# Minibinder variants against a YceI-like protein

The target is a lipid/polyisoprenoid-binding YceI-like domain-containing protein.

Target sequence: MKSRFQILITGLAVFFFLGNAKPTFFPEDTTVVINKIKIEITGVSTVGKYNCSNTFSTKDTVYVNSVKKNTFNTEIKMSNFDCGNKIMTKDLQGTVKVKQFPNSTVSITDIKPCGKNYKCRLNFYITDKTLKYKDFILYNTDDKIQGTLSLKFSDIELEPPVKMAGLIKVKDDIVINFSLYKD

Starting binder: NFIEEETAMLAQQRDMALQRHIRENGADTPEQTAAVQATLARLNIGFEEELQKFIEEDRAEQAAQQ

Predicted complex (target, then binder):
């Protein structure tokens, strides 16, 4: 009689612990320390492709699946873009109105795992405009986290330059790549 | 030389725009050759305007920095 009653009480206690300890699937918070950021603008003109880049050192942390630290912000000094020569660099600065709007911001919010990669909300603050992207994919590699934006200068009320007496035109479409380099 | 490097870059852009015109329109007939010369004349005007603007902006920037 004692062993059956002890087994029942022991079995209930064990079952009670198991029943009350529902497995909570919280993906382990992942942190990624970023030590360098590179922003690239790529476009096409009458005479071919152009690339302008802005690279700077930082010490920031990306928190994945975090409620408390759900936002990663980076400020971009627009005068630091380099297009490979000073004339084209000055043309970019004029086009994006660097004197009036010296900084842009990329804001990445609610970063969640998406297979190997991440999914987030992204806000791009450029000039006095905001471009909003939901379900934005961040590509994760061994050395960096990377995102790609496709936009038109006209969508943010900017005018690409017309050069060489109107014989060289810059297309309205541009691609912006940003890279967050891991520490 | 900084001015020399930027002049060379503008010249390259001019030459590439001219080559594109030739590729799209040809340069074999007298009419096509005349169009090439007219296009080059326009490109040279644009080249000189852009170079002058760059020199003026560079001079103004250096004056502001003292």
């Amino acid at each position: 009689m004692k062993s059956r009653f002890q087994i029942l009480i022991t079995g209930l206690a064990v079952f009670f612990f198991l029943g009350n300890a529902k497995p909570t699937f919280f993906p382990e918070d992942t942190t990624v320390v970023i030590n360098k950021i590179k922003i690239e603008i790529t476009g096409v003109s009458t005479v071919g492709k152009y690339n302008c880049s802005n690279t700077f050192s930082t010490k920031d942390t990306v928190y994945v699946n975090s409620v408390k630290k759900n936002t990663f912000n980076t400020e971009i000094k627009m005068s630091n873009f380099d297009c490979g020569n000073k004339i084209m660099t000055k043309d970019l600065q004029g086009t994006v109105k660097v004197k009036q709007f010296p900084n842009s911001t990329v804001s990445i919010t609610d970063i969640k795992p998406c297979g190997k990669n991440y999914k987030c909300r992204l806000n791009f603050y450029i000039t006095d405009k905001t471009l909003k992207y939901k379900d934005f994919i961040l590509y994760n590699t061994d050395d960096k986290i990377q995102g790609t934006l496709s936009l038109k200068f006209s969508d943010i009320e900017l005018e690409p330059p017309v050069k060489m007496a109107g014989l060289i035109k810059v297309k309205d479409d541009i691609v912006i790549n940003f890279s967050l380099y891991k520490d | 030389n900084f001015i020399e490097e930027e002049t060379a870059m503008l010249a390259q852009q001019r030459d590439m725009a001219l080559q594109r015109h030739i590729r799209e329109n040809g340069a074999d007939t007298p009419e096509q050759t005349a169009a090439v010369q007219a296009t080059l004349a326009r490109l040279n005007i644009g080249f000189e305007e852009e170079l002058q603007k760059f020199i003026e902006e560079d001079r103004a920037e250096q004056a502001a920095q003292q």

All structures and changes in binding described here come from computation, not experiment.

## Round 1: glycine in place of Glu6

Glycine in place of Glu6, in binder helix 1, is predicted to boost binding and is kept. The glutamate packs against target Lys86 and Ile87 and hydrogen-bonds to their backbone; glycine only grazes Ile87. New contacts may compensate: binder Met9, Gln13 and Arg14 reach target Lys86, Lys163 and Met164, respectively.

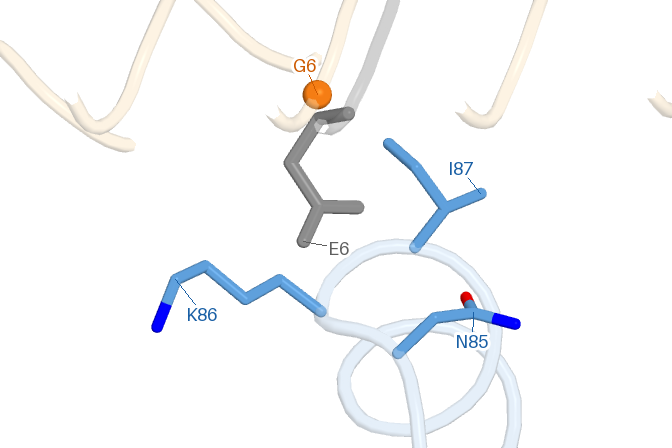
Glycine (orange) in place of Glu6 (gray), with target Asn85, Lys86 and Ile87 (blue). In every panel, a dashed line is a polar contact in that particular model; some don't hold up in repeat predictions, and the text doesn't count them.

## Round 2: glutamate in place of Asp58

Predicted affinity increases with glutamate in place of Asp58 in helix 2, giving a new incumbent. Aspartate makes no lasting contact, whereas glutamate forms salt bridges with target Lys86 and Lys90. Its extra methylene probably brings the charge within reach.

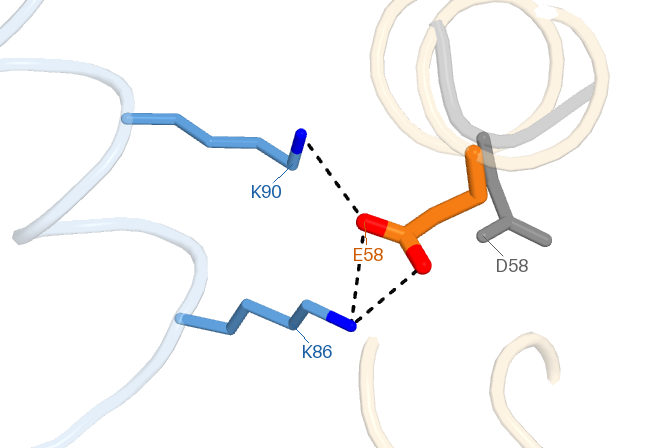
Glutamate in place of Asp58, with target Lys86 and Lys90.

## Round 3: arginine in place of Phe54

With arginine in place of Phe54 in helix 2, the design is expected to be a far weaker binder, and the incumbent stays. Phenylalanine rests against target Lys86, Ile87 and Lys90. The variant cannot be placed reliably, but a positive charge plausibly suits neither the isoleucine nor the lysines.

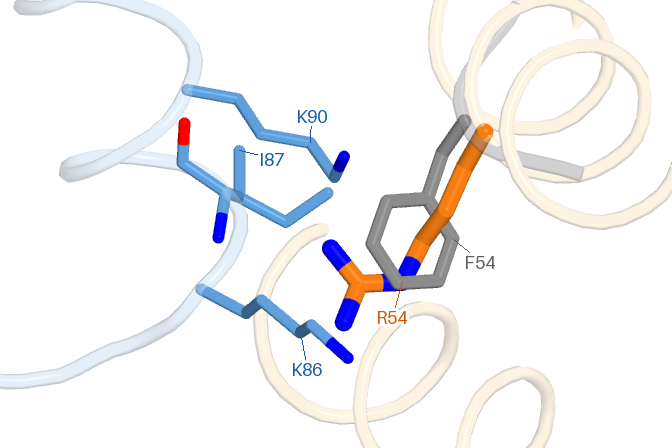
Arginine in place of Phe54, overlaid on the incumbent's pose, with target Lys86, Ile87 and Lys90.

## Round 4: aspartate in place of Glu50

The variant with aspartate in place of Glu50, in helix 2, is predicted to bind better and becomes the incumbent. Both acids lie against target Lys163 and hydrogen-bond to the backbone of target Met164. Aspartate loses the salt bridge to Lys163, so the contacts do not explain the gain.

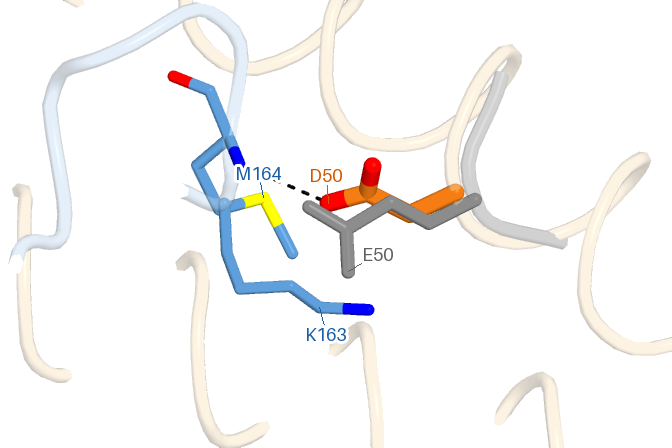
Aspartate in place of Glu50, with target Lys163 and Met164.

## Round 5: histidine in place of Met9, valine in place of Arg20

Histidine in place of Met9 and valine in place of Arg20, both in helix 1, are together predicted to boost binding and are carried forward. Histidine keeps contact with target Asn85 and Ile87, trades Lys86 for Met88, and hydrogen-bonds to Asn85. Valine gives up arginine's hydrogen bond to the backbone of target Thr46. Binder Glu61 also gains a salt bridge to target Lys86. Neither mutation can be credited alone.

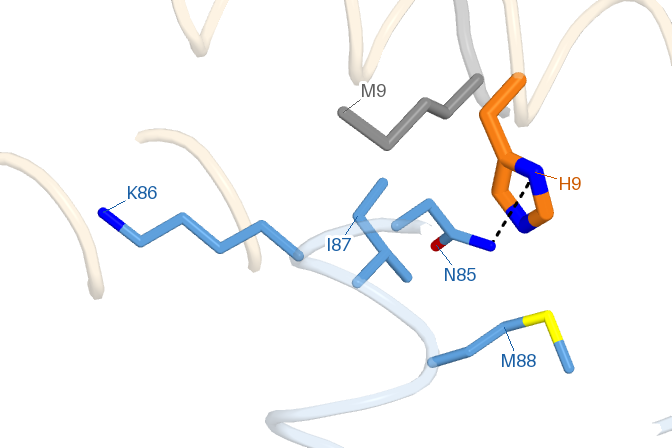
Histidine in place of Met9, with target Asn85 through Met88.

## Round 6: glutamate in place of Arg14, lysine in place of Glu61

Predicted affinity decreases sharply with glutamate in place of Arg14 (helix 1) and lysine in place of Glu61 (helix 2); neither is kept. In the incumbent, Arg14 touches target Met164, and Glu61 pairs with target Lys86 and Lys90. No dependable pose emerges, and either charge reversal could be responsible.

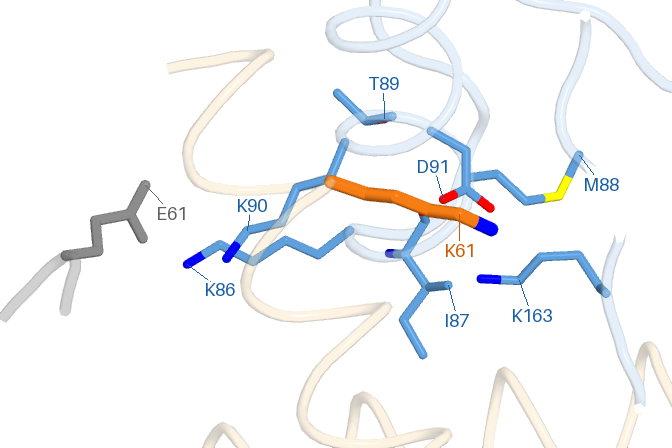
Lysine in place of Glu61, overlaid on the incumbent's pose, with target residues including Lys86 and Lys90.

## Round 7: lysine in place of Glu61

Alone, lysine in place of Glu61 is predicted to diminish binding greatly, so the incumbent stands. This position's salt bridges to target Lys86 and Lys90 vanish, and binder Phe54 and Glu58 lose contact with Lys86, probably through charge repulsion. This mutation could account for the previous result by itself.

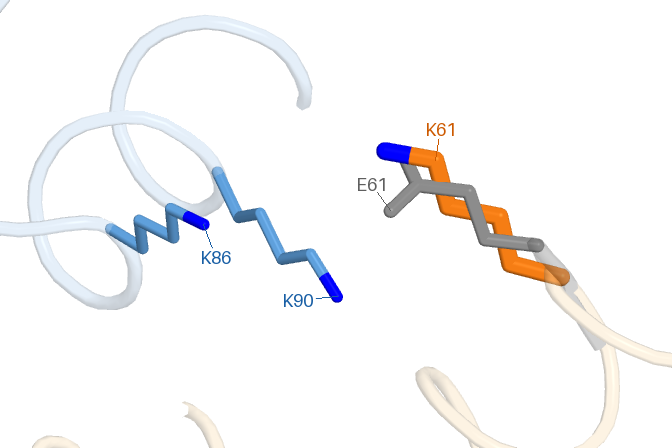
Lysine in place of Glu61, with target Lys86 and Lys90.

## Round 8: lysine in place of Glu48

Lysine in place of Glu48 in helix 2 leaves predicted affinity essentially unchanged and is not adopted. Neither residue engages the target steadily, which likely explains why this charge reversal is tolerated.

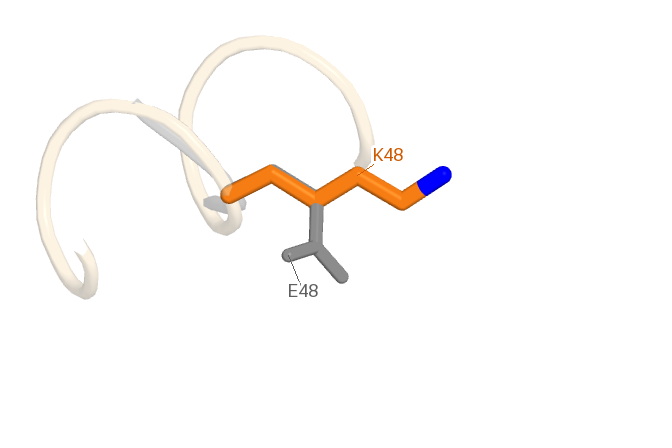
Lysine in place of Glu48, with no target residue near enough to show.

## Round 9: glutamate in place of Gly6

With glutamate back in place of Gly6, the design is predicted to bind about as well as the incumbent, and glycine stays. Hydrogen bonds to the backbone of target Lys86 and Ile87 return. However, binder His9 loses target Ile87 and Met88, and binder Glu61 loses its bridge to Lys86. Glycine's earlier advantage appears to depend on the rest of the sequence.

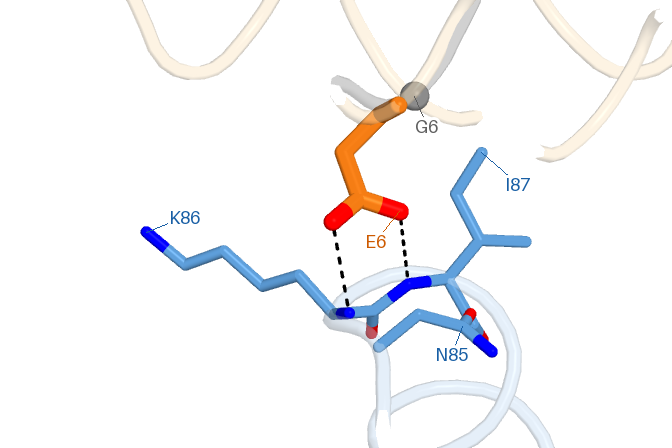
Glutamate in place of Gly6, with target Asn85, Lys86 and Ile87.

## Round 10: lysine in place of Leu43

Lysine in place of Leu43, in helix 2, is expected to give a much weaker binder and is dropped. Leucine nestles against target Met164 and Leu167. The variant's pose is uncertain, but burying a charge against these nonpolar side chains is probably costly.

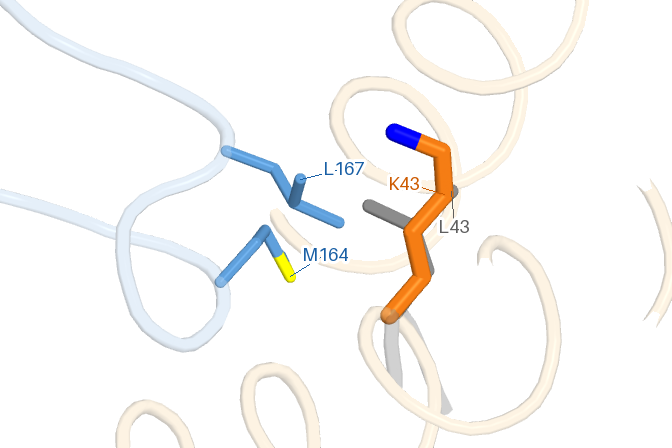
Lysine in place of Leu43, with target Met164 and Leu167.

## Round 11: glutamate in place of Arg42, leucine in place of Phe54

A variant with glutamate in place of Arg42 and leucine in place of Phe54, both in helix 2, is predicted to bind worse and is set aside. Glutamate still touches target Leu167 but cannot donate arginine's hydrogen bond to the backbone of target Ala165. The smaller leucine retains target Ile87 but loses Lys86 and Lys90. Binder His9 also loses its hydrogen bond to target Asn85. Each mutation's share is unresolved.

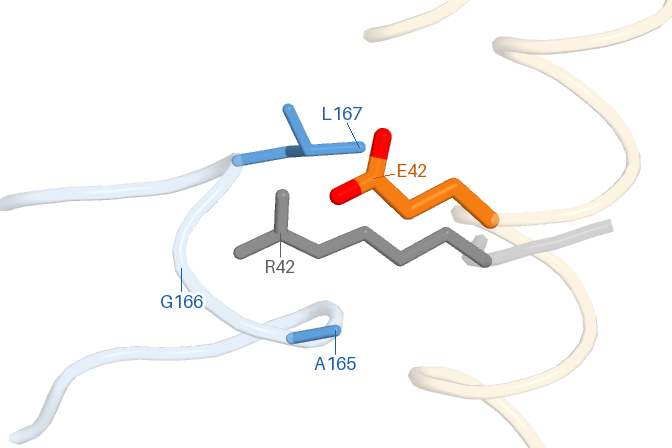
Glutamate in place of Arg42, with target Ala165, Gly166 and Leu167.

## Round 12: aspartate in place of Glu58

Predicted affinity decreases with aspartate in place of Glu58, so glutamate remains. Salt bridges to target Lys86 and Lys90 give way to a faint contact with Lys90, and binder Glu61 no longer pairs with Lys86. As in round 2, length seems to matter even when charge is conserved.

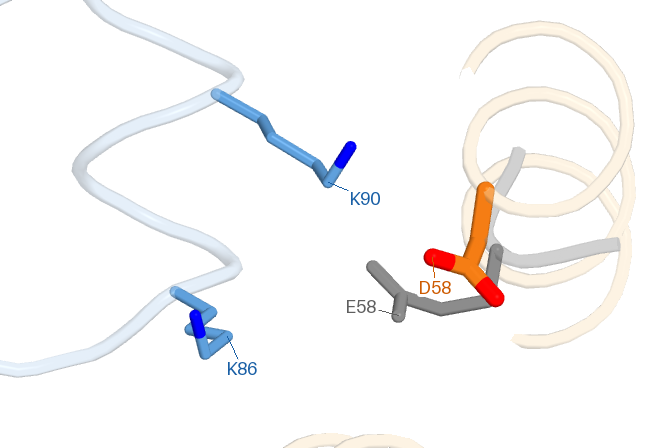
Aspartate in place of Glu58, with target Lys86 and Lys90.

## Round 13: isoleucine in place of Glu57

Isoleucine in place of Glu57 in helix 2 is predicted to diminish binding, and the incumbent holds. Glutamate only brushes target Lys90, yet without it binder Phe54 and Glu58 also lose their interactions with that lysine. The acid may help hold Lys90 in position for its neighbours.

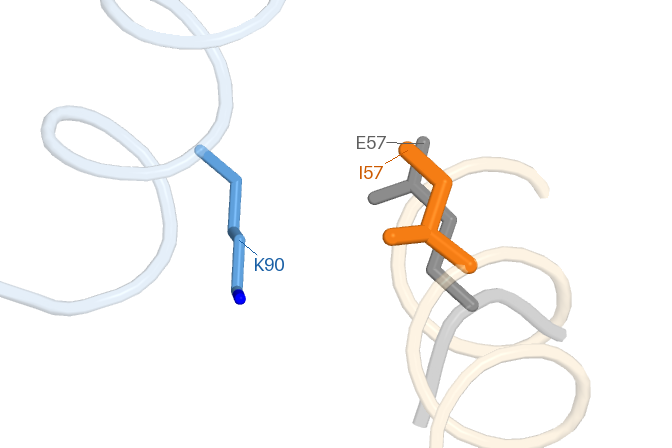
Isoleucine in place of Glu57, with target Lys90.

## Round 14: valine in place of Phe2, glutamate in place of Gln12

With valine in place of Phe2 and glutamate in place of Gln12, both in helix 1, the design is expected to be a stronger binder and becomes the incumbent. Valine largely gives up phenylalanine's contact with target Lys86, while neither residue at position 12 has a steady partner. Added negative charge might suit this lysine-rich site, but the contacts offer no explanation and neither mutation is tested alone.

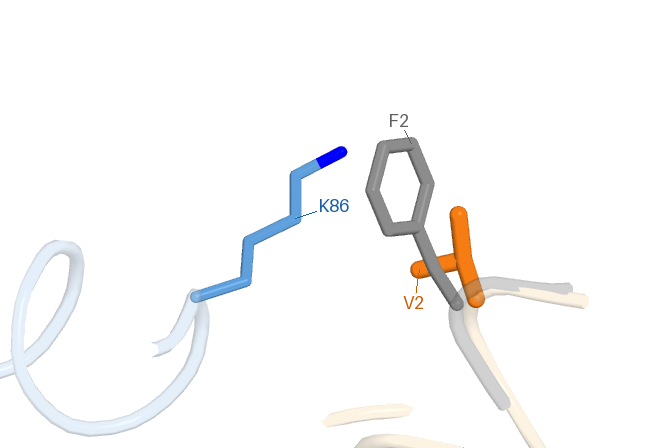
Valine in place of Phe2, with target Lys86.

## Round 15: tryptophan in place of His9

Predicted affinity holds about level with tryptophan in place of His9, and histidine is retained. Both rings sit against target Asn85, Ile87 and Met88. Tryptophan lacks the hydrogen bond to Asn85, suggesting that the bond is dispensable or that the larger ring compensates.

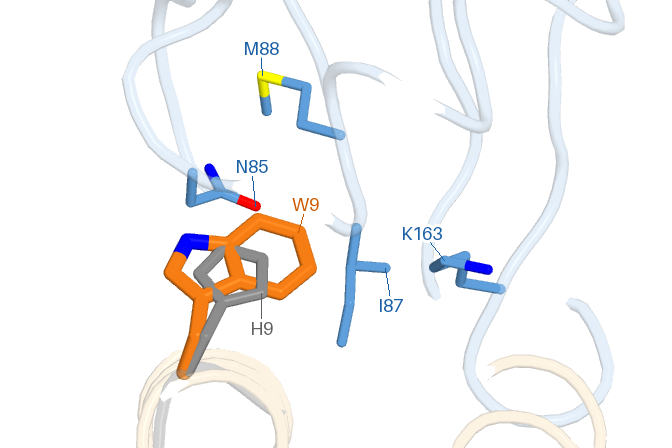
Tryptophan in place of His9, with target Asn85, Ile87, Met88 and Lys163.

## The final design and the target's preferences

The round 14 design is the best overall and is predicted to bind far better than the start, with a confidently modelled interface.

Final binder: NVIEEGTAHLAEQRDMALQVHIRENGADTPEQTAAVQATLARLNIGFEEDLQKFIEEERAEQAAQQ

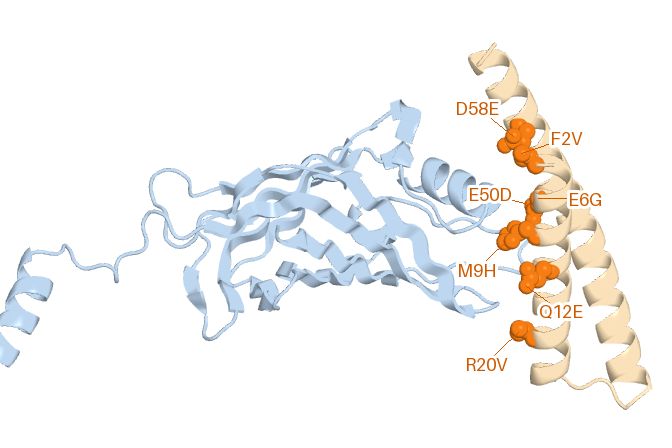
The final complex, with the target pale blue, the binder pale orange and side chains that differ from the start as orange spheres.

The predictions favor glutamates at binder positions 57, 58 and 61, facing target Lys86 and Lys90, beside a phenylalanine at 54 that spans those lysines and Ile87. Nearby, binder position 9 accepts histidine or tryptophan.

Against the target loop from Lys163 to Ile168, they favor nonpolar packing, with the clearest evidence at binder Leu43. Binder Leu10, Ala17 and Phe47 also pack there but are never varied. The loop's backbone takes hydrogen bonds from binder Arg42 and Asp50, the latter preferred over glutamate.

The changes to avoid most are those placing positive charge at binder position 43, 54 or 61. Shortening the acid at 58, putting isoleucine at 57, or combining glutamate at 42 with leucine at 54 carries a smaller but clear predicted cost.